# Tuning a nanobody against deoxyribose-phosphate aldolase

The target is deoxyribose-phosphate aldolase from Methanobrevibacter, possibly just one domain of it.

Target sequence: MYKIKNSKELASLINCINLNNMISEEEMEEYLDKVGELNFNSITISPTYVSLAKEKLADSTTKISTVVGFPLGFETTEGKVAQAAKALEDGADEIEAVINLNHLKDHKYNLIHEELSQLRELLGDKTLKVIVEMQAIEDSEKASIAKVLEENKVDFIKTSAGFIAPDNIYSKVN

Starting nanobody: QVQLVESGGGLVQAGGSLRLSCAASGSLSGINIRGWYRQAPGKQRELVAAIVSGGPTYYADSVKGRFTLSRDNAKNTVYLQMNSLKPEDTAVYYCNVLDMGEYWGQGTQVTVSS

Co-folded model of the target and the binder:
Amino acid sequence: MYKIKNSKELASLINCINLNNMISEEEMEEYLDKVGELNFNSITISPTYVSLAKEKLADSTTKISTVVGFPLGFETTEGKVAQAAKALEDGADEIEAVINLNHLKDHKYNLIHEELSQLRELLGDKTLKVIVEMQAIEDSEKASIAKVLEENKVDFIKTSAGFIAPDNIYSKVN
Amino acid sequence: QVQLVESGGGLVQAGGSLRLSCAASGSLSGINIRGWYRQAPGKQRELVAAIVSGGPTYYADSVKGRFTLSRDNAKNTVYLQMNSLKPEDTAVYYCNVLDMGEYWGQGTQVTVSS
């Protein structure tokens, strides 16, 4: 089994999250300075701070990820696409979209597919992550959503708004 | 300018327990990685456990389930609770902090007799 050799290697595997909706710009700048020193694999931050993060992390290998449709996912497809487009313009490397659970519960997988297809097209080869509230999903629905995600070349699935990426050593909050 | 002081090492029989402490003096940022390495005689130093501030904890497979890393932010201290100790755990244990730089303690000997 591969062993993590040191703390710098450990840092490079961590995807950090800071979606604090009450964080000030000064506090975000302090956060980004620390992130830049540790070179985490990625950070997930609010869309408001993507351009600041792009500037502050210019010399870092850390990827900038942000959210669309967060946290409930019930925004319109046009709204989520506009959020993603702005985030990419501001310098995001990755987009994390919350799927529409209203459509999922109605078994309208074609609408979920259409939304993800538009996001995939917008992103091109950039990383698309999908946030799925797994505790709201029945086992039969999990199989159907997995197929839709595969068809749209979704790169990663996150299990809730509070938990990030499978290569993150961050423990699930209960 | 961070200084680390380890304590809690010693001699213990197999199956016993020890608790290592690592107190940090000086200012740490709100984001850092704190942990423990160990080096047995004739072996390379290996990462044993590490905790990301506000985040998850990593354990090497050889210690998972037996060792627990915890912290006390008020005392700026990280603890390694080592249970079910084996002779193979015998090593010098080094506290480490990765923050705006990398900092090391001087090491504390842990010896587990059969």

The site on the target combines hydrophobic residues (Leu10, Ala11, Ile14, Tyr31, Leu38, Phe40) with polar and charged ones (Lys3, Asn6, Ser7, Lys8, Lys34, Glu37). Both chains are numbered sequentially, without an antibody numbering scheme.

Nothing here is measured: all structures and effects on binding are computed. Each variant is built on, and compared with, the best design so far, called the current lead.

## Ile33 to Asn and Pro56 to Leu

Does changing Ile33 to Asn and Pro56 to Leu improve binding?

Prediction: No, it makes binding worse.

Ile33 in CDR1 rests against target Ala11, while Pro56 in CDR2 has no stable partner. The variant cannot be placed reliably on the target. A polar amide may suit Ala11 poorly, but either mutation could be responsible.

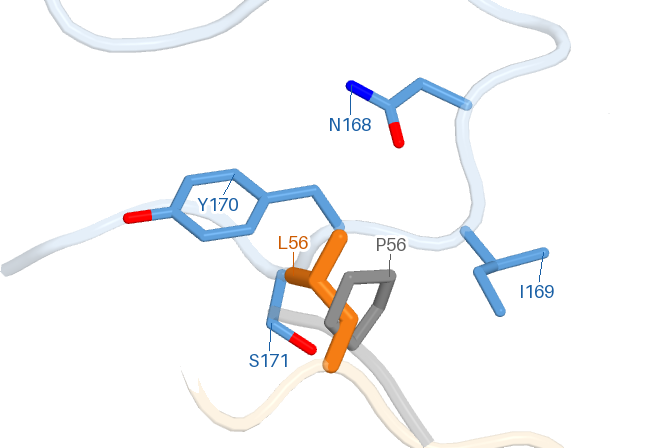
Pro56 to Leu is overlaid on the earlier pose, with the old side chain gray, the new one orange, and target Asn168, Ile169, Tyr170 and Ser171 blue. Each close-up shows one of several predicted models, with close polar atoms joined by dashes; the discussion ignores those that don't recur across predictions.

## Asn32 to Val and Gly54 to Tyr

Do Asn32 to Val and Gly54 to Tyr make the nanobody bind better?

Prediction: No, binding stays about the same.

Asn32 in CDR1 only grazes target Leu38, and valine makes no lasting contact. Position 54 in CDR2 finds no steady partner as glycine or tyrosine, so the added hydrophobic surface apparently goes unused.

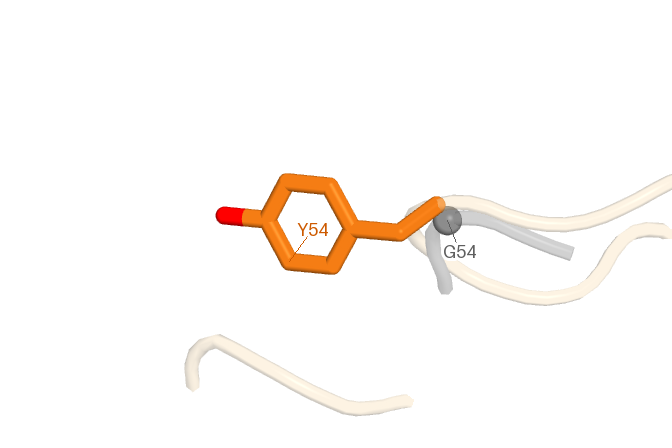
Gly54 to Tyr is shown with no target residue near enough to draw.

## Ile31 to Val and Asp99 to Val

Are Ile31 to Val and Asp99 to Val a help, a hindrance, or neither?

Prediction: A hindrance.

Ile31 in CDR1 nestles among target Tyr31, Lys34, Leu38 and Phe40, whereas Asp99 in CDR3 has no regular contact. No dependable pose emerges. Valine is one carbon smaller than isoleucine and may underfill that pocket, though its effect is not isolated.

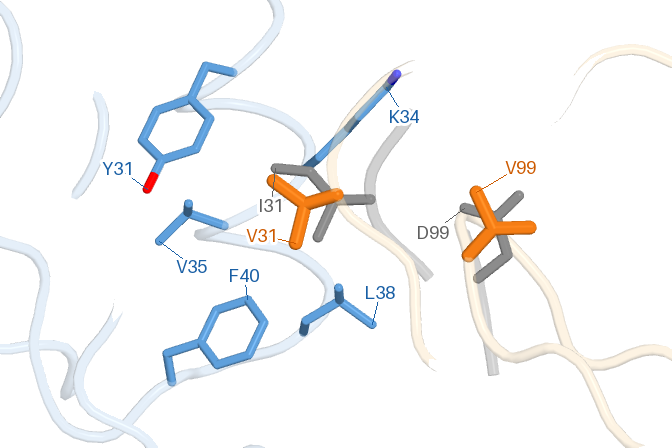
Ile31 to Val and Asp99 to Val appear with target Tyr31, Lys34, Val35, Leu38 and Phe40.

## Val52 to Ile and Glu102 to Lys

Is binding lost with Val52 to Ile and Glu102 to Lys?

Prediction: Yes, binding declines.

Val52 in CDR2 lies against target Ile14, and Glu102 in CDR3 brushes target Lys8. The variant's placement is uncertain. Crowding at Ile14 and repulsion from Lys8 are both plausible causes.

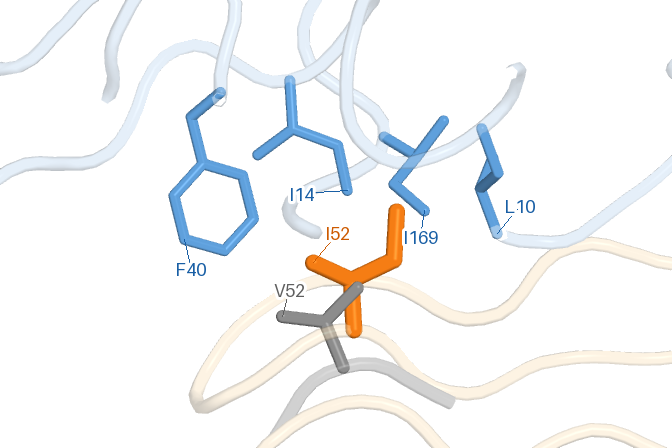
Val52 to Ile is overlaid on the earlier pose beside target Leu10, Ile14, Phe40 and Ile169.

## Ser29 to Glu and Asn32 to Asp

Do Ser29 to Glu and Asn32 to Asp strengthen the nanobody's hold?

Prediction: No, binding stays roughly where it was.

In CDR1, Ser29 touches target Lys34. With the pose shifted, Glu29 makes a backbone hydrogen bond to that lysine, and Asp32 loses the faint contact with target Leu38. Neither new charge forms a salt bridge, which may be why little changes.

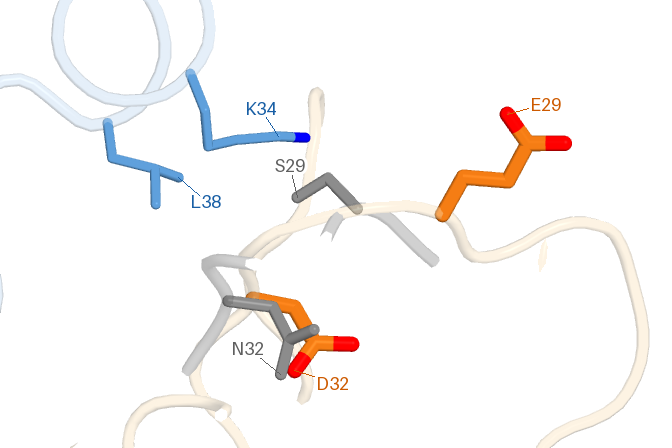
Ser29 to Glu and Asn32 to Asp appear with target Lys34 and Leu38.

## Gly54 to Glu and Leu98 to Asp

Does changing Gly54 to Glu and Leu98 to Asp improve binding?

Prediction: No, binding worsens.

Gly54 has no steady partner, but Leu98 in CDR3 sits against target Ser7, Lys8 and Leu38. The variant finds no convincing pose. Burying a carboxylate where leucine sits would be costly, although Glu54 may also contribute.

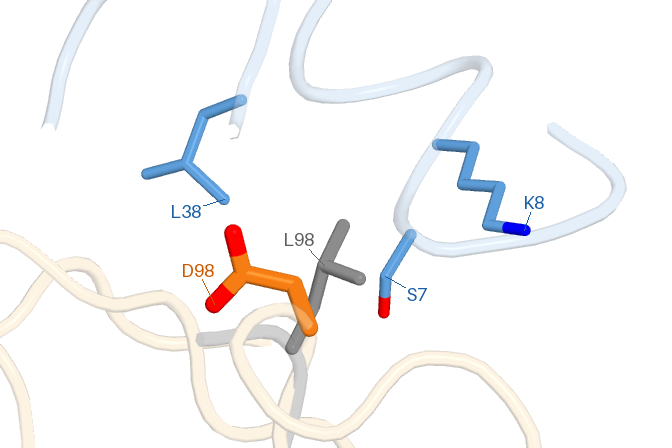
Leu98 to Asp is overlaid on the earlier pose beside target Ser7, Lys8 and Leu38.

## Ile33 to Leu

Does Ile33 to Leu make the nanobody bind better?

Prediction: No, binding is about the same.

Isoleucine contacts target Ala11, and leucine also reaches target Ser7, Leu10 and Ile14. However, the pose moves, and among other changes binder Tyr37 loses a hydrogen bond to Ser7 and binder Tyr58 leaves Leu10. Gains and losses seem to cancel, and the starting design remains the current lead.

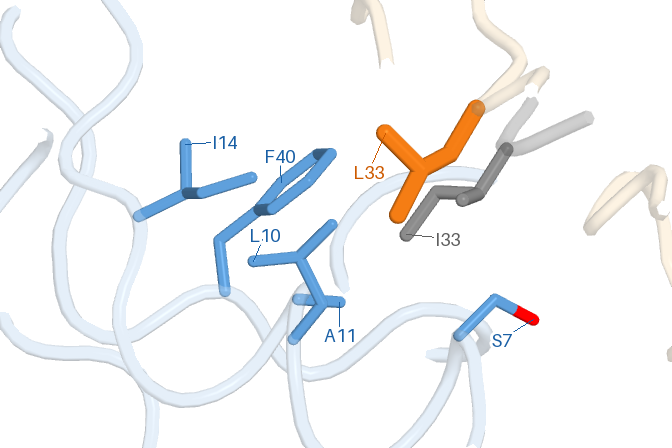
Ile33 to Leu appears with target Ser7, Leu10, Ala11, Ile14 and Phe40.

## Ile33 to Gln and Gly55 to Asn

Are Ile33 to Gln and Gly55 to Asn a help, a hindrance, or neither?

Prediction: A hindrance.

Ile33 meets target Ala11, while Gly55 in CDR2 makes no stable contact. The new contacts cannot be assigned with confidence. Both variants with an amide at position 33 fare worse while leucine is tolerated, suggesting a hydrophobic preference, though each amide comes with a second mutation.

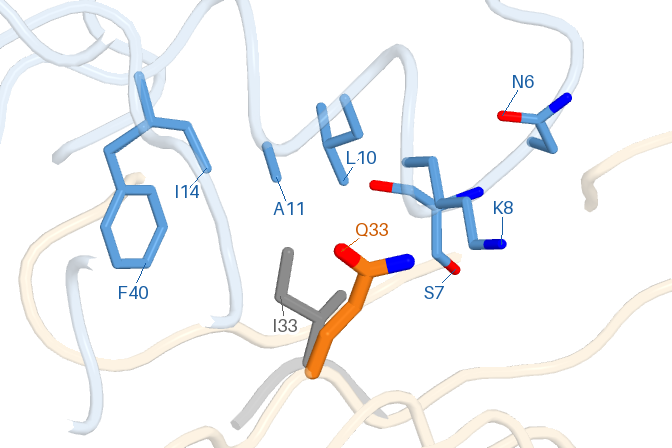
Ile33 to Gln is overlaid on the earlier pose near target Ser7, Leu10, Ala11 and Ile14.

## Ile31 to Trp and Leu98 to Gly

Is binding lost with Ile31 to Trp and Leu98 to Gly?

Prediction: Yes, binding falls.

Both original side chains lean on target Leu38, and without them no reliable pose appears. Tryptophan may be too bulky for the pocket by target Tyr31 and Phe40, while glycine leaves nothing to pack with. Either could account for the decline.

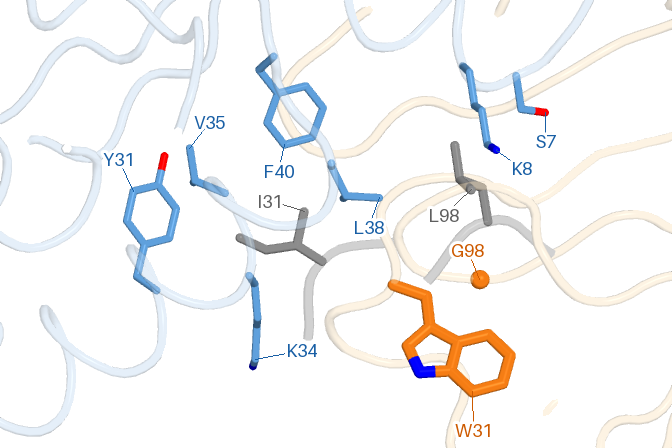
Ile31 to Trp and Leu98 to Gly are overlaid on the earlier pose near target Ser7, Lys8, Tyr31, Lys34, Leu38 and Phe40.

## Met100 to Glu

Does Met100 to Glu strengthen the nanobody's hold?

Prediction: Yes, it strengthens binding greatly.

Met100 in CDR3 lies against target Glu37, so the mutation brings two negative charges together, which does not explain the gain. The pose also shifts: framework residues Tyr37 and Arg45 gain hydrogen bonds to the backbones of target Asn6 and Lys5, respectively, while CDR2 loses packing. Repositioning may matter, but the same bonds appear in the neutral variant with Glu29 and Asp32. The Glu100 variant becomes the current lead.

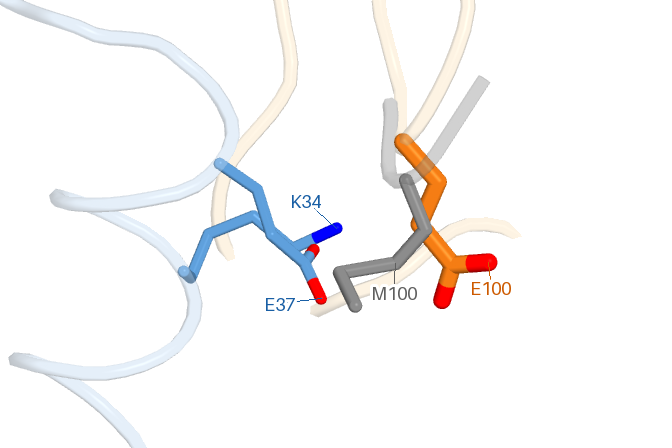
Met100 to Glu appears with target Lys34 and Glu37.

## Gly30 to Asp and Asp99 to Ser

Does changing Gly30 to Asp and Asp99 to Ser improve binding?

Prediction: Yes, it does.

In the current lead, Asp99 forms a salt bridge with target Lys34, and Gly30 in CDR1 has no steady contact. Asp30 takes over the bridge and also packs against the lysine, while Ser99 skims target Glu37 and Leu38. The charge may be better placed on CDR1. Both mutations are carried forward.

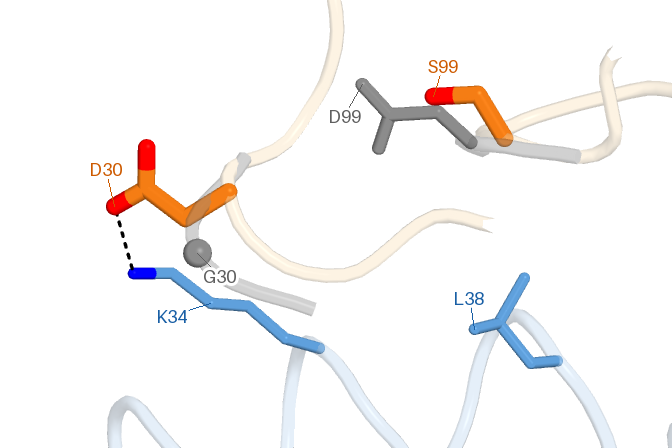
Gly30 to Asp and Asp99 to Ser appear with target Lys34 and Leu38.

## Asp30 to Ser

Does Asp30 to Ser make the nanobody bind better?

Prediction: No, binding stays about the same.

A hydrogen bond to target Lys34 replaces the salt bridge and packing. A neutral polar partner seems sufficient, so the preceding gain probably does not depend on a charge at position 30. The current lead keeps Asp30.

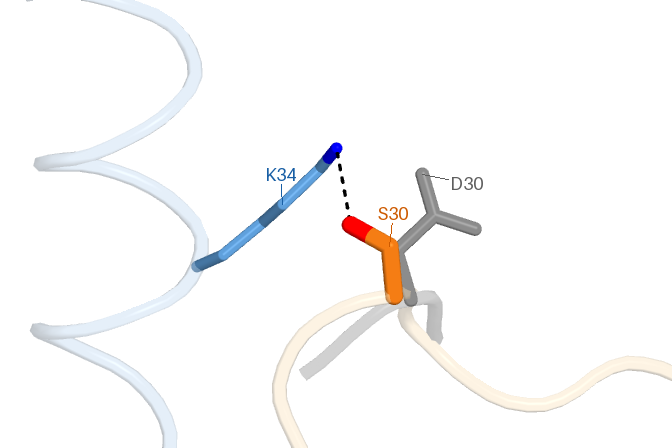
Asp30 to Ser appears with target Lys34.

## Asn96 to Gln and Glu100 to Gln

Are Asn96 to Gln and Glu100 to Gln a help, a hindrance, or neither?

Prediction: Neither, really.

Position 96 in CDR3 hydrogen-bonds to target Ser7 with either amide. Glu100 by now only grazes target Glu37, and Gln100 settles against it in a shifted pose. Negative charge at position 100 therefore looks dispensable. Neither mutation is kept.

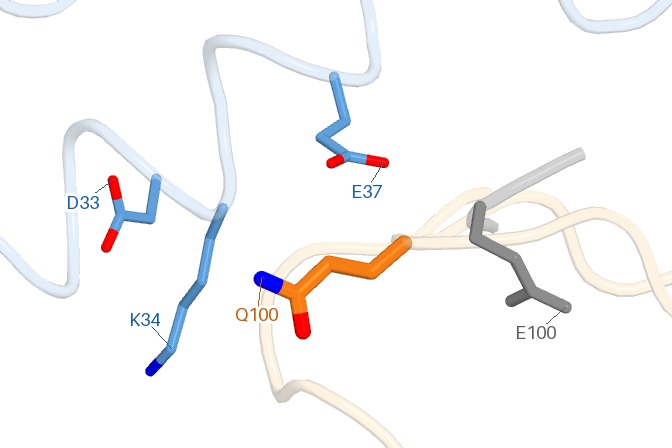
Glu100 to Gln appears with target Asp33, Lys34 and Glu37.

## Asn96 to Arg

Is binding lost with Asn96 to Arg?

Prediction: Yes, binding declines sharply.

Asn96 hydrogen-bonds to target Ser7, whereas the arginine variant has no trustworthy pose. Since glutamine is tolerated, arginine's greater size or its positive charge near target Lys5 and Lys8 is the likely problem.

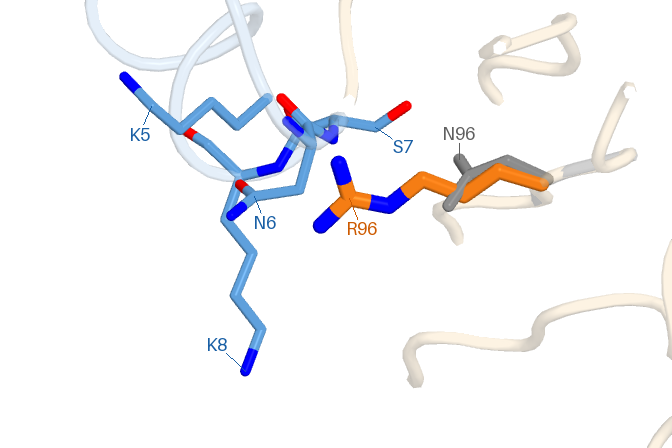
Asn96 to Arg is overlaid on the earlier pose beside target Lys5, Asn6, Ser7 and Lys8.

## Pro56 to Tyr and Gly101 to Gln

Do Pro56 to Tyr and Gly101 to Gln strengthen the nanobody's hold?

Prediction: Yes, they strengthen binding.

Pro56 touches target Tyr170 in the current lead, while Tyr56 lies against target Ile14 and Ile169, suitable partners for an aromatic ring. As the pose adjusts, binder Ile31 reaches target Val173 and binder Val52 regains Ile14, though binder Tyr37 loses some contacts. Position 101 in CDR3 has no lasting contact either way, making tyrosine the likelier, but unproven, cause. Both mutations join the current lead.

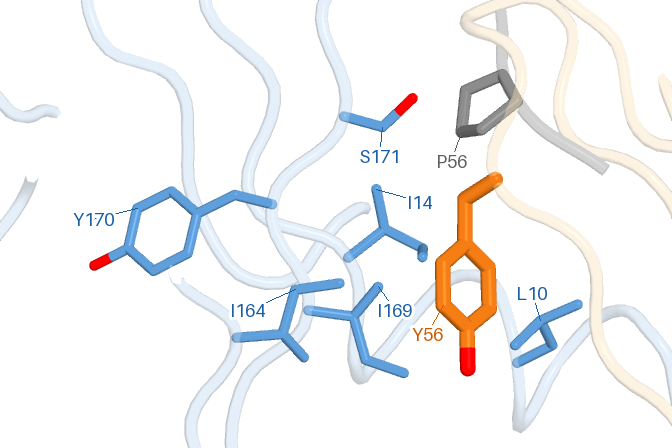
Pro56 to Tyr appears with target Leu10, Ile14, Ile169 and Tyr170.

## Ile31 to Val and Asn32 to Ile

Does changing Ile31 to Val and Asn32 to Ile improve binding?

Prediction: No, it makes binding much worse.

Ile31 now fits among target Tyr31, Lys34, Leu38, Phe40 and Val173, while Asn32 just brushes Leu38. The variant cannot be positioned reliably. Valine at position 31 again accompanies a decline, consistent with an underfilled pocket, though Ile32 may share responsibility.

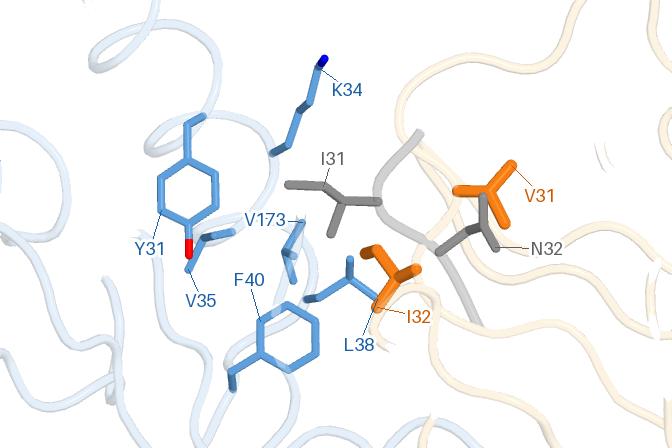
Ile31 to Val and Asn32 to Ile are overlaid on the earlier pose near target Tyr31, Lys34, Leu38, Phe40 and Val173.

## Gly54 to Leu and Leu98 to Ile

Do Gly54 to Leu and Leu98 to Ile make the nanobody bind better?

Prediction: No, it binds worse.

Gly54 lightly touches target Ser171 and Lys172, and Leu54 instead meets target Cys16. Ile98 retains target Lys8 and Leu38 but loses Ser7. Binder Ile31 also parts from target Leu38 and Val173, and binder Tyr56 from target Ile169. Either change of shape may disturb this wider packing, and neither is kept.

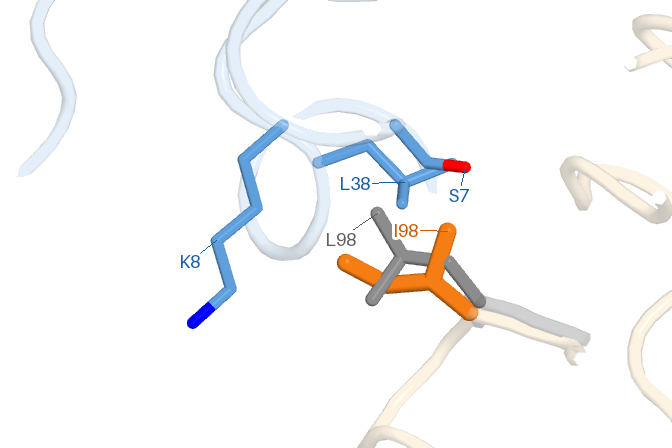
Leu98 to Ile appears with target Ser7, Lys8 and Leu38.

## What the target wants from a binder

The best design carries Gly30 to Asp, Pro56 to Tyr, Asp99 to Ser, Met100 to Glu and Gly101 to Gln. It is predicted to bind far better than the starting nanobody, with moderate confidence in the modelled interface.

Final sequence: QVQLVESGGGLVQAGGSLRLSCAASGSLSDINIRGWYRQAPGKQRELVAAIVSGGYTYYADSVKGRFTLSRDNAKNTVYLQMNSLKPEDTAVYYCNVLSEQEYWGQGTQVTVSS

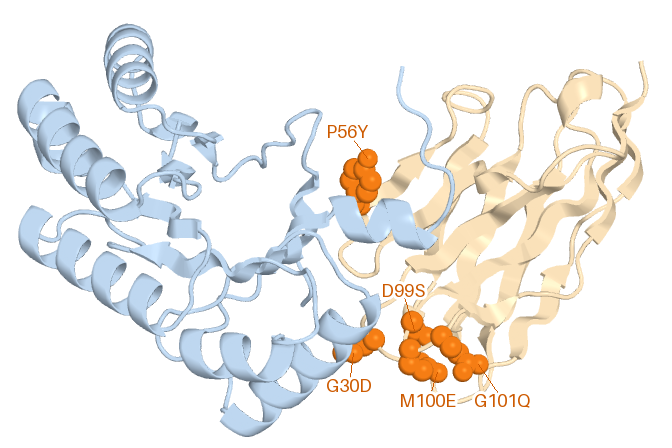
The final complex shows the target in pale blue, the binder in pale orange and the mutated side chains as orange spheres.

The predictions favor a closely fitted hydrophobic core: Ile31 in the pocket around target Leu38 and Phe40, Leu98 against target Lys8 and Leu38, and isoleucine or leucine at position 33 over target Ala11. Val52 and Tyr56 extend this packing across target Ile14, and Tyr58 covers target Ile4 and Leu10.

Around that core, they favor an amide at position 96 for target Ser7, aspartate or serine at 30 for target Lys34, and glutamate over methionine at 100, where glutamine also appears acceptable. In the framework, Tyr37 hydrogen-bonds to target Ser7, Glu46 pairs with target Lys3 and Leu47 rests on target Asn6, although no variant tests them.

The clearest thing to avoid is arginine at 96. With less certainty, because these mutations come in pairs, the predictions also disfavor resizing Ile31, putting an amide at 33 and replacing Leu98.